This site on the Blastocystis AP complex subunit sigma poses a problem of mixed chemistry. Leucine and phenylalanine share a short helix with acidic side chains, while the nearby loops and strands offer positive charges and polar backbone groups. A binder has to cover the greasy part without stranding the polar groups around it.

The target sequence: MIQWVLLVSRQGKIRLQQFYTGATPREIQSITRNAINQVLSRPARYCNYIEQKDSKIVFKRFASLYFIISIDKDENELMALEFIQHYVEVLDQYYGNVCELDIIFHYDKAYHVLNELCIGGRILETNKREILRVCTAQDKMETDAKAASKTGFAGLSSLGL

The starting design, a 63-residue minibinder: PSVPPYMSEPLLPEVLEVLRDHEGYAAREGPRMTEAERRDLEKVREYAYLARKLYREQRAAEQ

A model of the two together, with the target as the first chain:
């Protein structure tokens, strides 16, 4: 199973964080700091896997973002890489050439996609078209609800709400 | 959900911080940049243009 997912900038700033374990906030901070340091310090020619004591870290960089996941020791690393690739492909189509600022300003969309791919650390077998259909429908419902309540942030609208 | 939202702060400083990082990367990598990295930078530049425009409009409206 997947223990956690991180999206991290080249500078080590967390853009998305999802834990499926019962880690405390202090444990999460220690785990994420350690994982980020190991991934960002790793030479580019080295493999996308890092062995841990009780887990494995699997990662891949897409443009400016590192996609980092932790899996159970007995889990398949190739399945984890395929999961990252699938997540990237869905995000790329959903946002339209996804960039770091899309994740920053529309982080809720990235979590919605993740929740269609993984529930409680278990990978779901869903295709890109179905994921996009569900996420787009949720966006419409949220837009309709905000129109009824009147949002005051014209700046966010012009940045691609 | 454990990640705090970025939506409560002024947009311009955060956008400019990200832009600085991407422009620095582009300066260091030059021709070695991938197409995906170039499109990423281009979109970050678009965000920066819009953020500056909105900032100026908000300042003008406060008069």
């Amino acid at each position: 199973m997947i223990q956690w997912v991180l999206l991290v900038s080249r500078q080590g700033k967390i853009r998305l964080q999802q834990f499926y374990t019962g880690a405390t906030p202090r444990e999460i901070q220690s785990i994420t700091r350690n994982a980020i340091n190991q991934v960002l310090s790793r030479p580019a020619r080295y493999c996308n896997y890092i062995e841990q004591k009780d887990s494995k870290i699997v990662f891949k960089r897409f443009a400016s973002l590192y996609f980092i996941i932790s899996i159970d020791k007995d889990e398949n690393e190739l399945m984890a890489l395929e999961f990252i690739q699938h997540y990237v492909e869905v995000l790329d189509q959903y946002y339209g050439n996804v960039c770091e600022l899309d994740i920053i300003f529309h982080y809720d969309k990235a979590y919605h996609v993740l929740n269609e791919l993984c529930i409680g650390g278990r990978i779901l077998e869903t295709n890109k078209r179905e994921i996009l259909r569900v996420c787009t429908a949720q966006d419409k419902m949220e837009t309709d609800a905000k129109a009824a309540s009147k949002t005051g942030f014209a700046g966010l609208s012009s940045l691609g709400l | 959900p454990s990640v705090p939202p970025y939506m409560s702060e002024p947009l311009l400083p955060e956008v400019l911080e990200v832009l600085r990082d991407h422009e620095g990367y582009a300066a260091r990598e030059g021709p070695r940049m991938t197409e995906a990295e170039r499109r990423d930078l281009e979109k970050v530049r678009e965000y920066a243009y819009l953020a500056r425009k909105l900032y100026r409009e908000q300042r003008a409206a406060e008069q």

Every structure and binding outcome here comes from computation, not from measurement.

The binder's first helix runs past the target's F105, L101, K13 and R10. Its second helix faces the target's R61, the loop holding A63 and S64, and the stretch from Y95 to F105. Each candidate makes substitutions in the baseline, the best binder so far, which is initially the starting design.

## Candidate 1: P5T+E37Q

The binder with P5T+E37Q is predicted to be a hit comparable to the baseline, which stays in place. Position 5, in the N-terminal loop, keeps clear of the target as either residue. On the second helix, E37 forms a salt bridge with the target's R61 and rests against A63, whereas neutral glutamine only grazes R61. The bridge seems dispensable here, though the paired substitution could mask a cost.

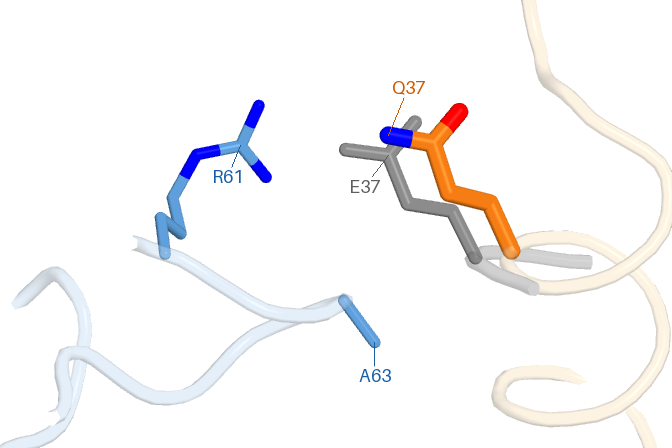
E37Q beside the target's R61 and A63, with the old side chain in gray, the new one in orange and target residues in blue. Each close-up shows one of several predicted models, with close polar atoms joined by dashes; the discussion ignores those that don't recur across predictions.

## Candidate 2: V44M+Y47K

V44M+Y47K appears severely detrimental to predicted binding, and no reliable pose emerges. In the baseline, both second-helix residues cover the target's C99 and L101, and Y47 also touches F105 and hydrogen-bonds to D102. Methionine may crowd this patch, and lysine lacks a ring to cover it, but their effects cannot be separated.

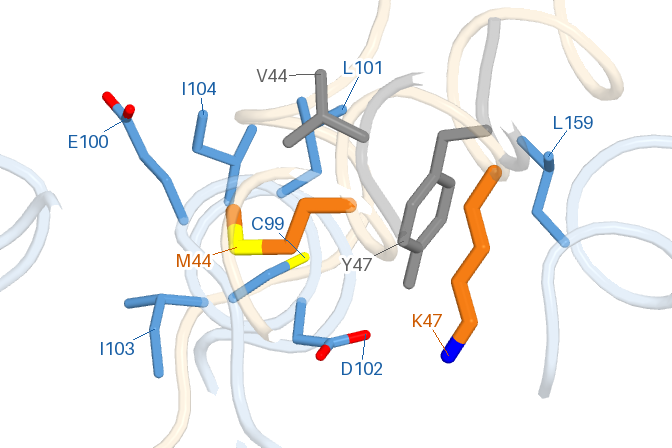
V44M+Y47K laid onto the baseline pose, near target residues including C99, L101 and D102.

## Candidate 3: P5A

The P5A variant is predicted to bind the target more tightly than the baseline, and it becomes the new baseline. Neither proline nor alanine makes a lasting contact from this loop position, so the contacts do not explain the gain. Removing proline's ring may let the loop settle differently.

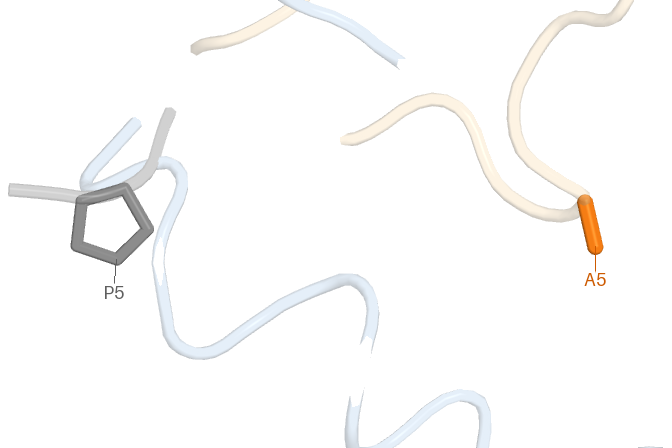
P5A, with the old binder laid onto the new pose and no target residue close enough to draw.

## Candidate 4: E17D

With E17D, the binder is expected to be about as strong a hit as the baseline, so glutamate stays. E17, on the first helix, forms a salt bridge with the target's K13. Aspartate keeps the charge but is one carbon shorter, and it merely brushes the target's Q11. This ion pair apparently contributes little.

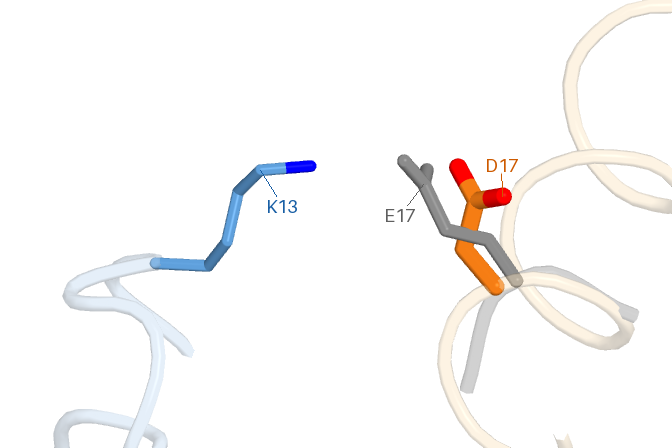
E17D beside the target's K13.

## Candidate 5: D40E

D40E appears beneficial to predicted binding and joins P5A in the baseline. From the second helix, aspartate lies against the target's A63 and C99 and hydrogen-bonds to S64. Glutamate keeps the S64 bond and the C99 contact, and it also reaches the backbones of S64 and E100. The extra carbon plausibly brings the carboxylate within range of backbone NH groups on both sides. The binder's K43 also gains a hydrogen bond to the backbone of the target's N97.

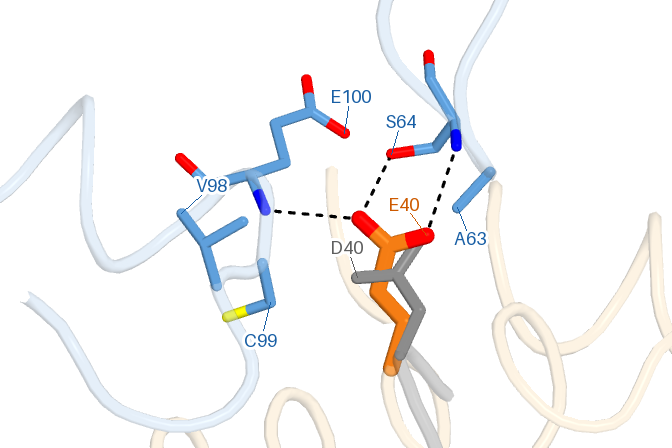
D40E among the target's A63, S64, V98, C99 and E100.

## Candidate 6: E40L

The E40L variant is predicted to bind far less tightly than the baseline, and it cannot be placed on the target with confidence. Leucine has none of the oxygen atoms that glutamate uses to bond with the target's S64 and the E100 backbone. Covering those polar groups with hydrocarbon probably leaves them without partners.

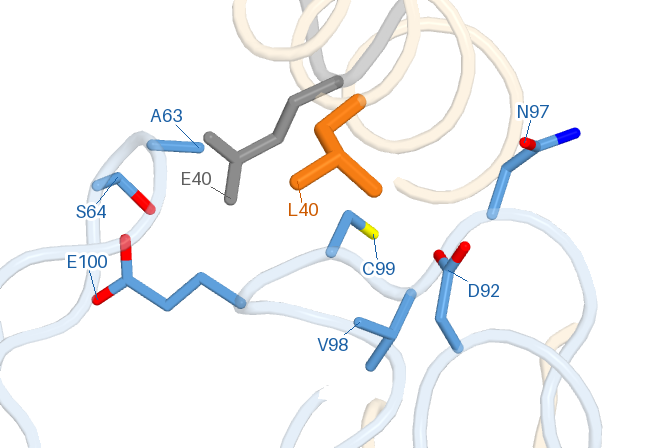
E40L laid onto the baseline pose, near target residues including S64, C99 and E100.

## Candidate 7: H22Q+E40W

The binder with H22Q+E40W is a much weaker predicted hit, again without a dependable pose. In the baseline, H22 on the first helix hydrogen-bonds to the target's E100, while E40 bonds to that residue's backbone. Tryptophan is bulky and cannot accept those backbone bonds. That fits the leucine result, although H22Q may share the blame.

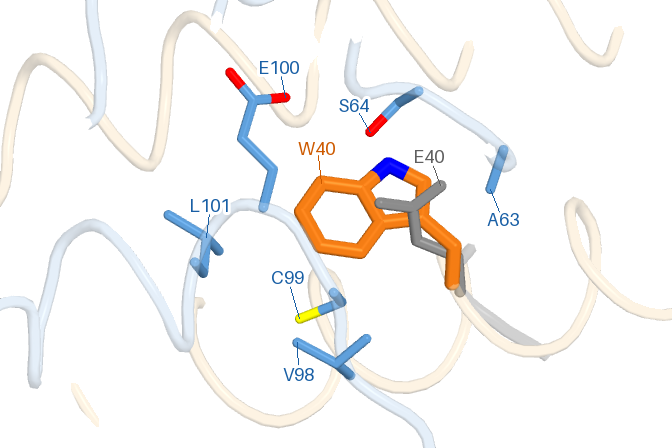
E40W laid onto the baseline pose, near target residues including A63, S64, C99 and E100.

## Candidate 8: H22Y

H22Y appears detrimental to predicted binding. Tyrosine gives up histidine's hydrogen bond to the target's E100 and instead leans on and bonds to S64. Elsewhere, the binder's Y25 loses the target's R10, and its E37 loses R61. New polar contacts, including a salt bridge from the binder's E14 to the target's K13, do not compensate. The larger ring may be pushing its neighbors out of place.

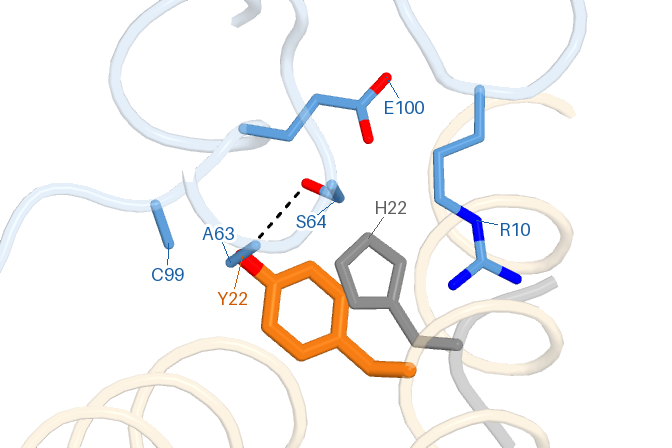
H22Y near the target's R10, A63, S64, C99 and E100.

## Candidate 9: V44A

The V44A variant is predicted to hold the target less tightly than the baseline does. Valine sits against the target's C99 and L101, while alanine scarcely reaches L101. The neighboring binder residue K43 also loses its bond to the target's Y95 backbone and its packing against D102. Trimming valine's methyl groups likely leaves a gap over the hydrophobic patch.

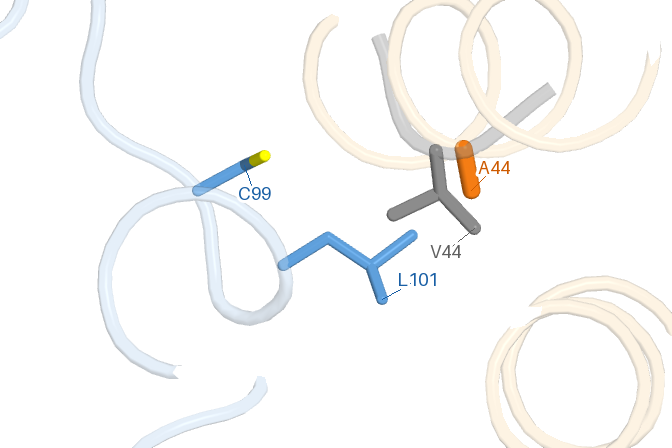
V44A beside the target's C99 and L101.

## Candidate 10: E17Y

The binder with E17Y is predicted to be a far weaker hit than the baseline. Tyrosine drops the salt bridge to the target's K13 and only skims Q11, and the binder's K43 loses its bond to the N97 backbone. Aspartate gives up the same bridge at no clear cost, so that loss is a poor explanation. The missing negative charge or the added bulk may matter more.

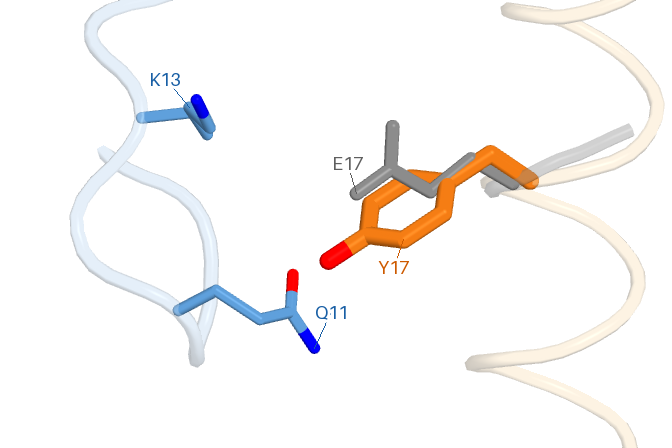
E17Y beside the target's Q11 and K13.

## Candidate 11: Y47H

Y47H appears highly detrimental to modelled binding, and the binder shifts to a different pose. Tyrosine spans the target's C99, L101 and F105 and hydrogen-bonds to D102, but histidine holds no consistent contact. The binder's N-terminal loop also comes away, with S2 leaving the target's H106, and P4 and M7 leaving F105. A smaller, more polar ring seems unable to anchor this arrangement.

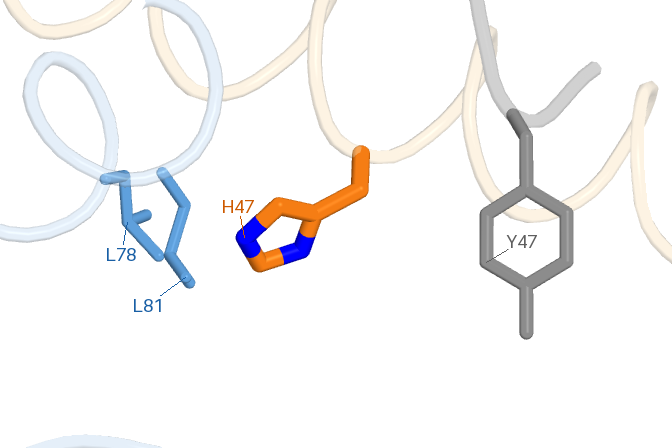
Y47H, with the old binder laid onto the new pose and the target's L78 and L81 drawn.

## Candidate 12: E37H

The E37H complex is computed to be much less tightly bound than the baseline complex. Histidine still touches the target's A63 but loses the salt bridge to R61. Glutamine's earlier loss of that bridge is tolerated, so the trouble may lie in fitting a ring here. Consistent with a wider disturbance, the binder's H22 and E40 both lose their hydrogen bonds to the target's E100.

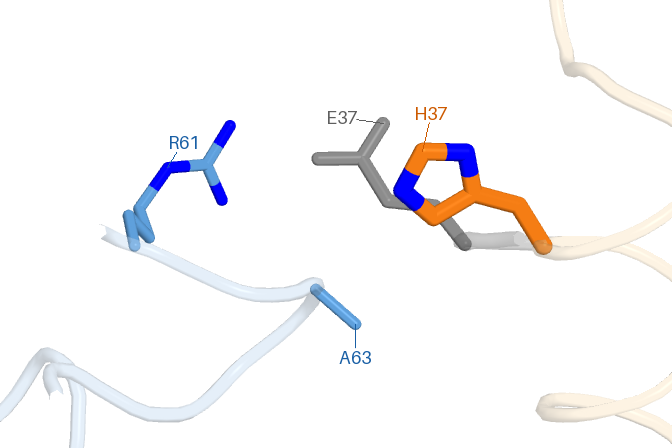
E37H beside the target's R61 and A63.

## Candidate 13: Y25F

The binder with Y25F is a far weaker predicted hit, with no trustworthy pose. Y25, on the first helix, lies against the target's R10, a common pairing of aromatic ring and arginine. Phenylalanine removes only the hydroxyl, which makes no evident hydrogen bond to the target, so the contacts do not account for so large a drop.

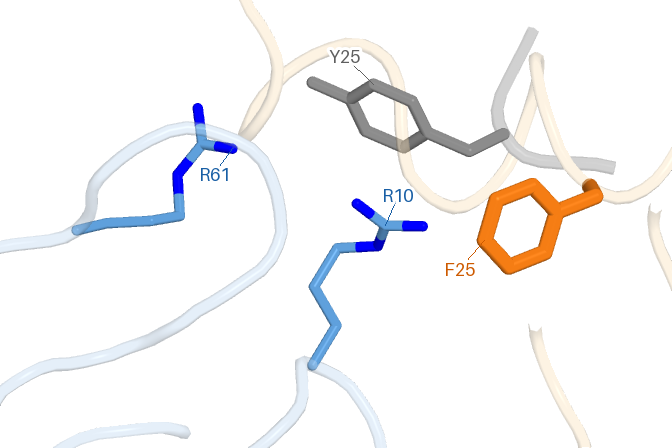
Y25F laid onto the baseline pose, near the target's R10 and R61.

## Candidate 14: Y25L+K43R

Y25L+K43R appears very damaging to predicted binding. Leucine makes only glancing contact with the target's R10. On the second helix, arginine keeps lysine's salt bridge to the target's D102 and its bonds to the G96 and N97 backbones, but loses the Y95 bond and the packing against D102. The Y25F result makes position 25 a suspect, but neither substitution is tested alone.

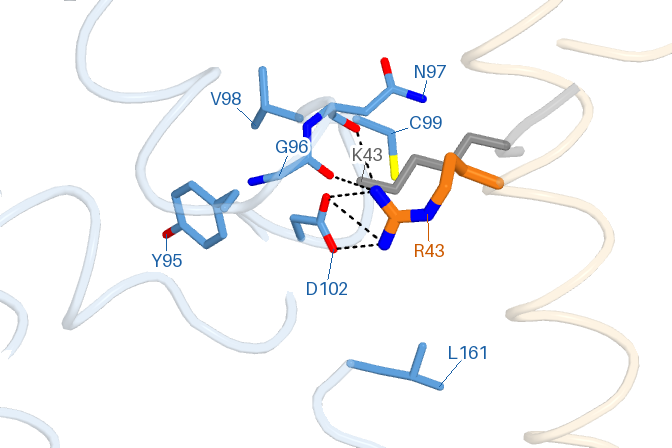
K43R near target residues including Y95, G96, N97, C99 and D102.

## Candidate 15: K43I

The K43I variant is predicted to bind less tightly than the baseline. Isoleucine retains contact with the target's C99 but cannot form the D102 salt bridge or bond to the backbones of Y95, G96 and N97. The binder's V44 also slips off C99. Lysine probably suits this spot because its hydrocarbon stem covers C99 while its charged tip meets the surrounding oxygens.

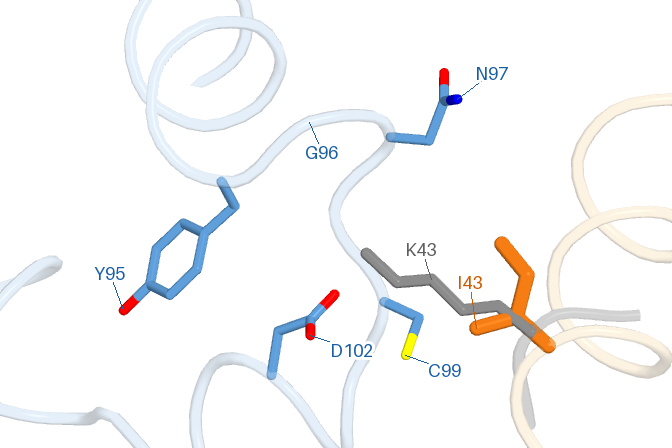
K43I among the target's Y95, G96, N97, C99 and D102.

## Candidate 16: S2L+E40D

The binder with S2L+E40D is expected to be a weaker hit than the baseline. Loop position 2 bonds to the target's H106 through its backbone, and leucine preserves this. Aspartate at 40 still bonds to the target's S64 but misses the E100 backbone, and the binder's K43 loses its N97 bond. This reverses the gains of D40E, making the shorter acid the likelier cause, though S2L may contribute.

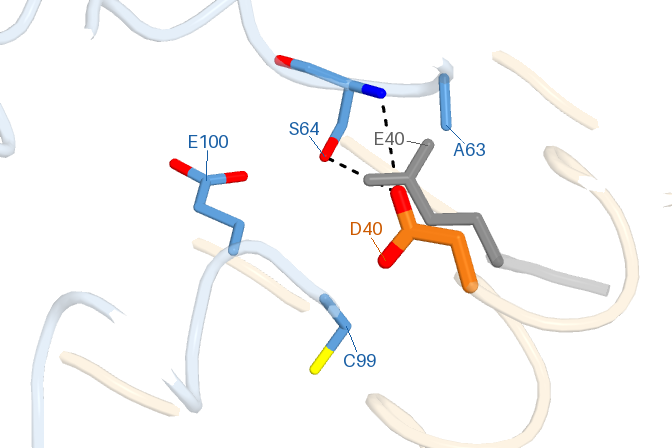
E40D among the target's A63, S64, C99 and E100.

## Candidate 17: P13R+T34D

P13R+T34D appears beneficial to predicted binding, and both substitutions enter the baseline. Neither position 13, in the first helix, nor position 34, in the loop before the second, contacts the target steadily before or after. Elsewhere, the binder's D21 gains a hydrogen bond to the target's Q11, and its E40 gains contact with A63. Arginine may suit the helix better than proline, or aspartate may cap the next helix, but neither can be credited alone.

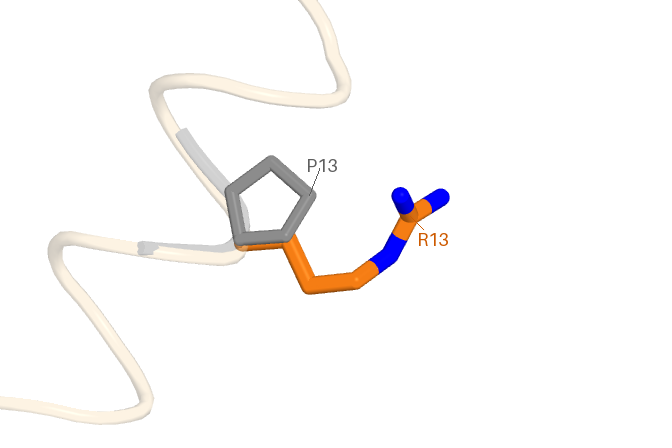
P13R, with no target residue close enough to draw.

## The resulting design

The best design overall carries P5A+P13R+T34D+D40E. It is predicted to bind far better than the start, with a confidently modelled interface.

Its sequence: PSVPAYMSEPLLREVLEVLRDHEGYAAREGPRMDEAERRELEKVREYAYLARKLYREQRAAEQ

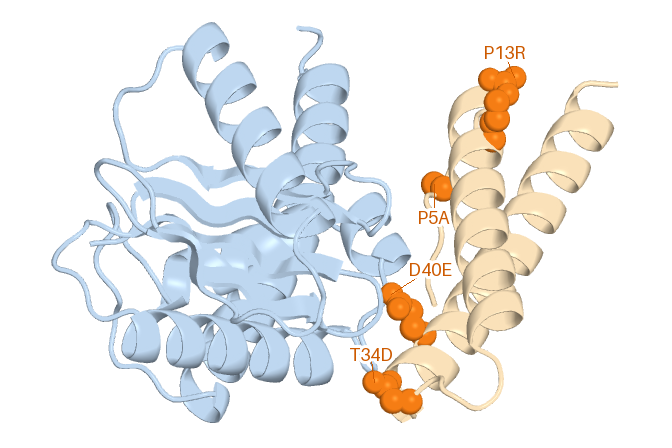
The whole final complex, with the target in pale blue, the binder in pale orange and the side chains that differ from the start as orange spheres.

## What this target wants

The predictions favor close hydrophobic cover over the target's C99, L101 and F105. The binder supplies it with valine at 44 and tyrosine at 47, whose hydroxyl also meets D102. Smaller residues at either position fare worse. The binder's P4, M7, L11, V15 and V18 extend that cover, though they go untested.

Around this patch, the predictions favor polar side chains of the right reach: glutamate at 40 for the target's S64 and E100 backbone, lysine at 43 for D102 and the Y95–G96 backbone, and histidine at 22 for E100. Tyrosine at 25, against the target's R10, is also worth keeping.

The predictions argue against hydrophobic replacements at 40 and 43 and against rings at 17 and 37, even though the salt bridges from those last two positions seem expendable. Positions away from the interface also deserve attention, since substitutions there improve predicted binding without touching the target.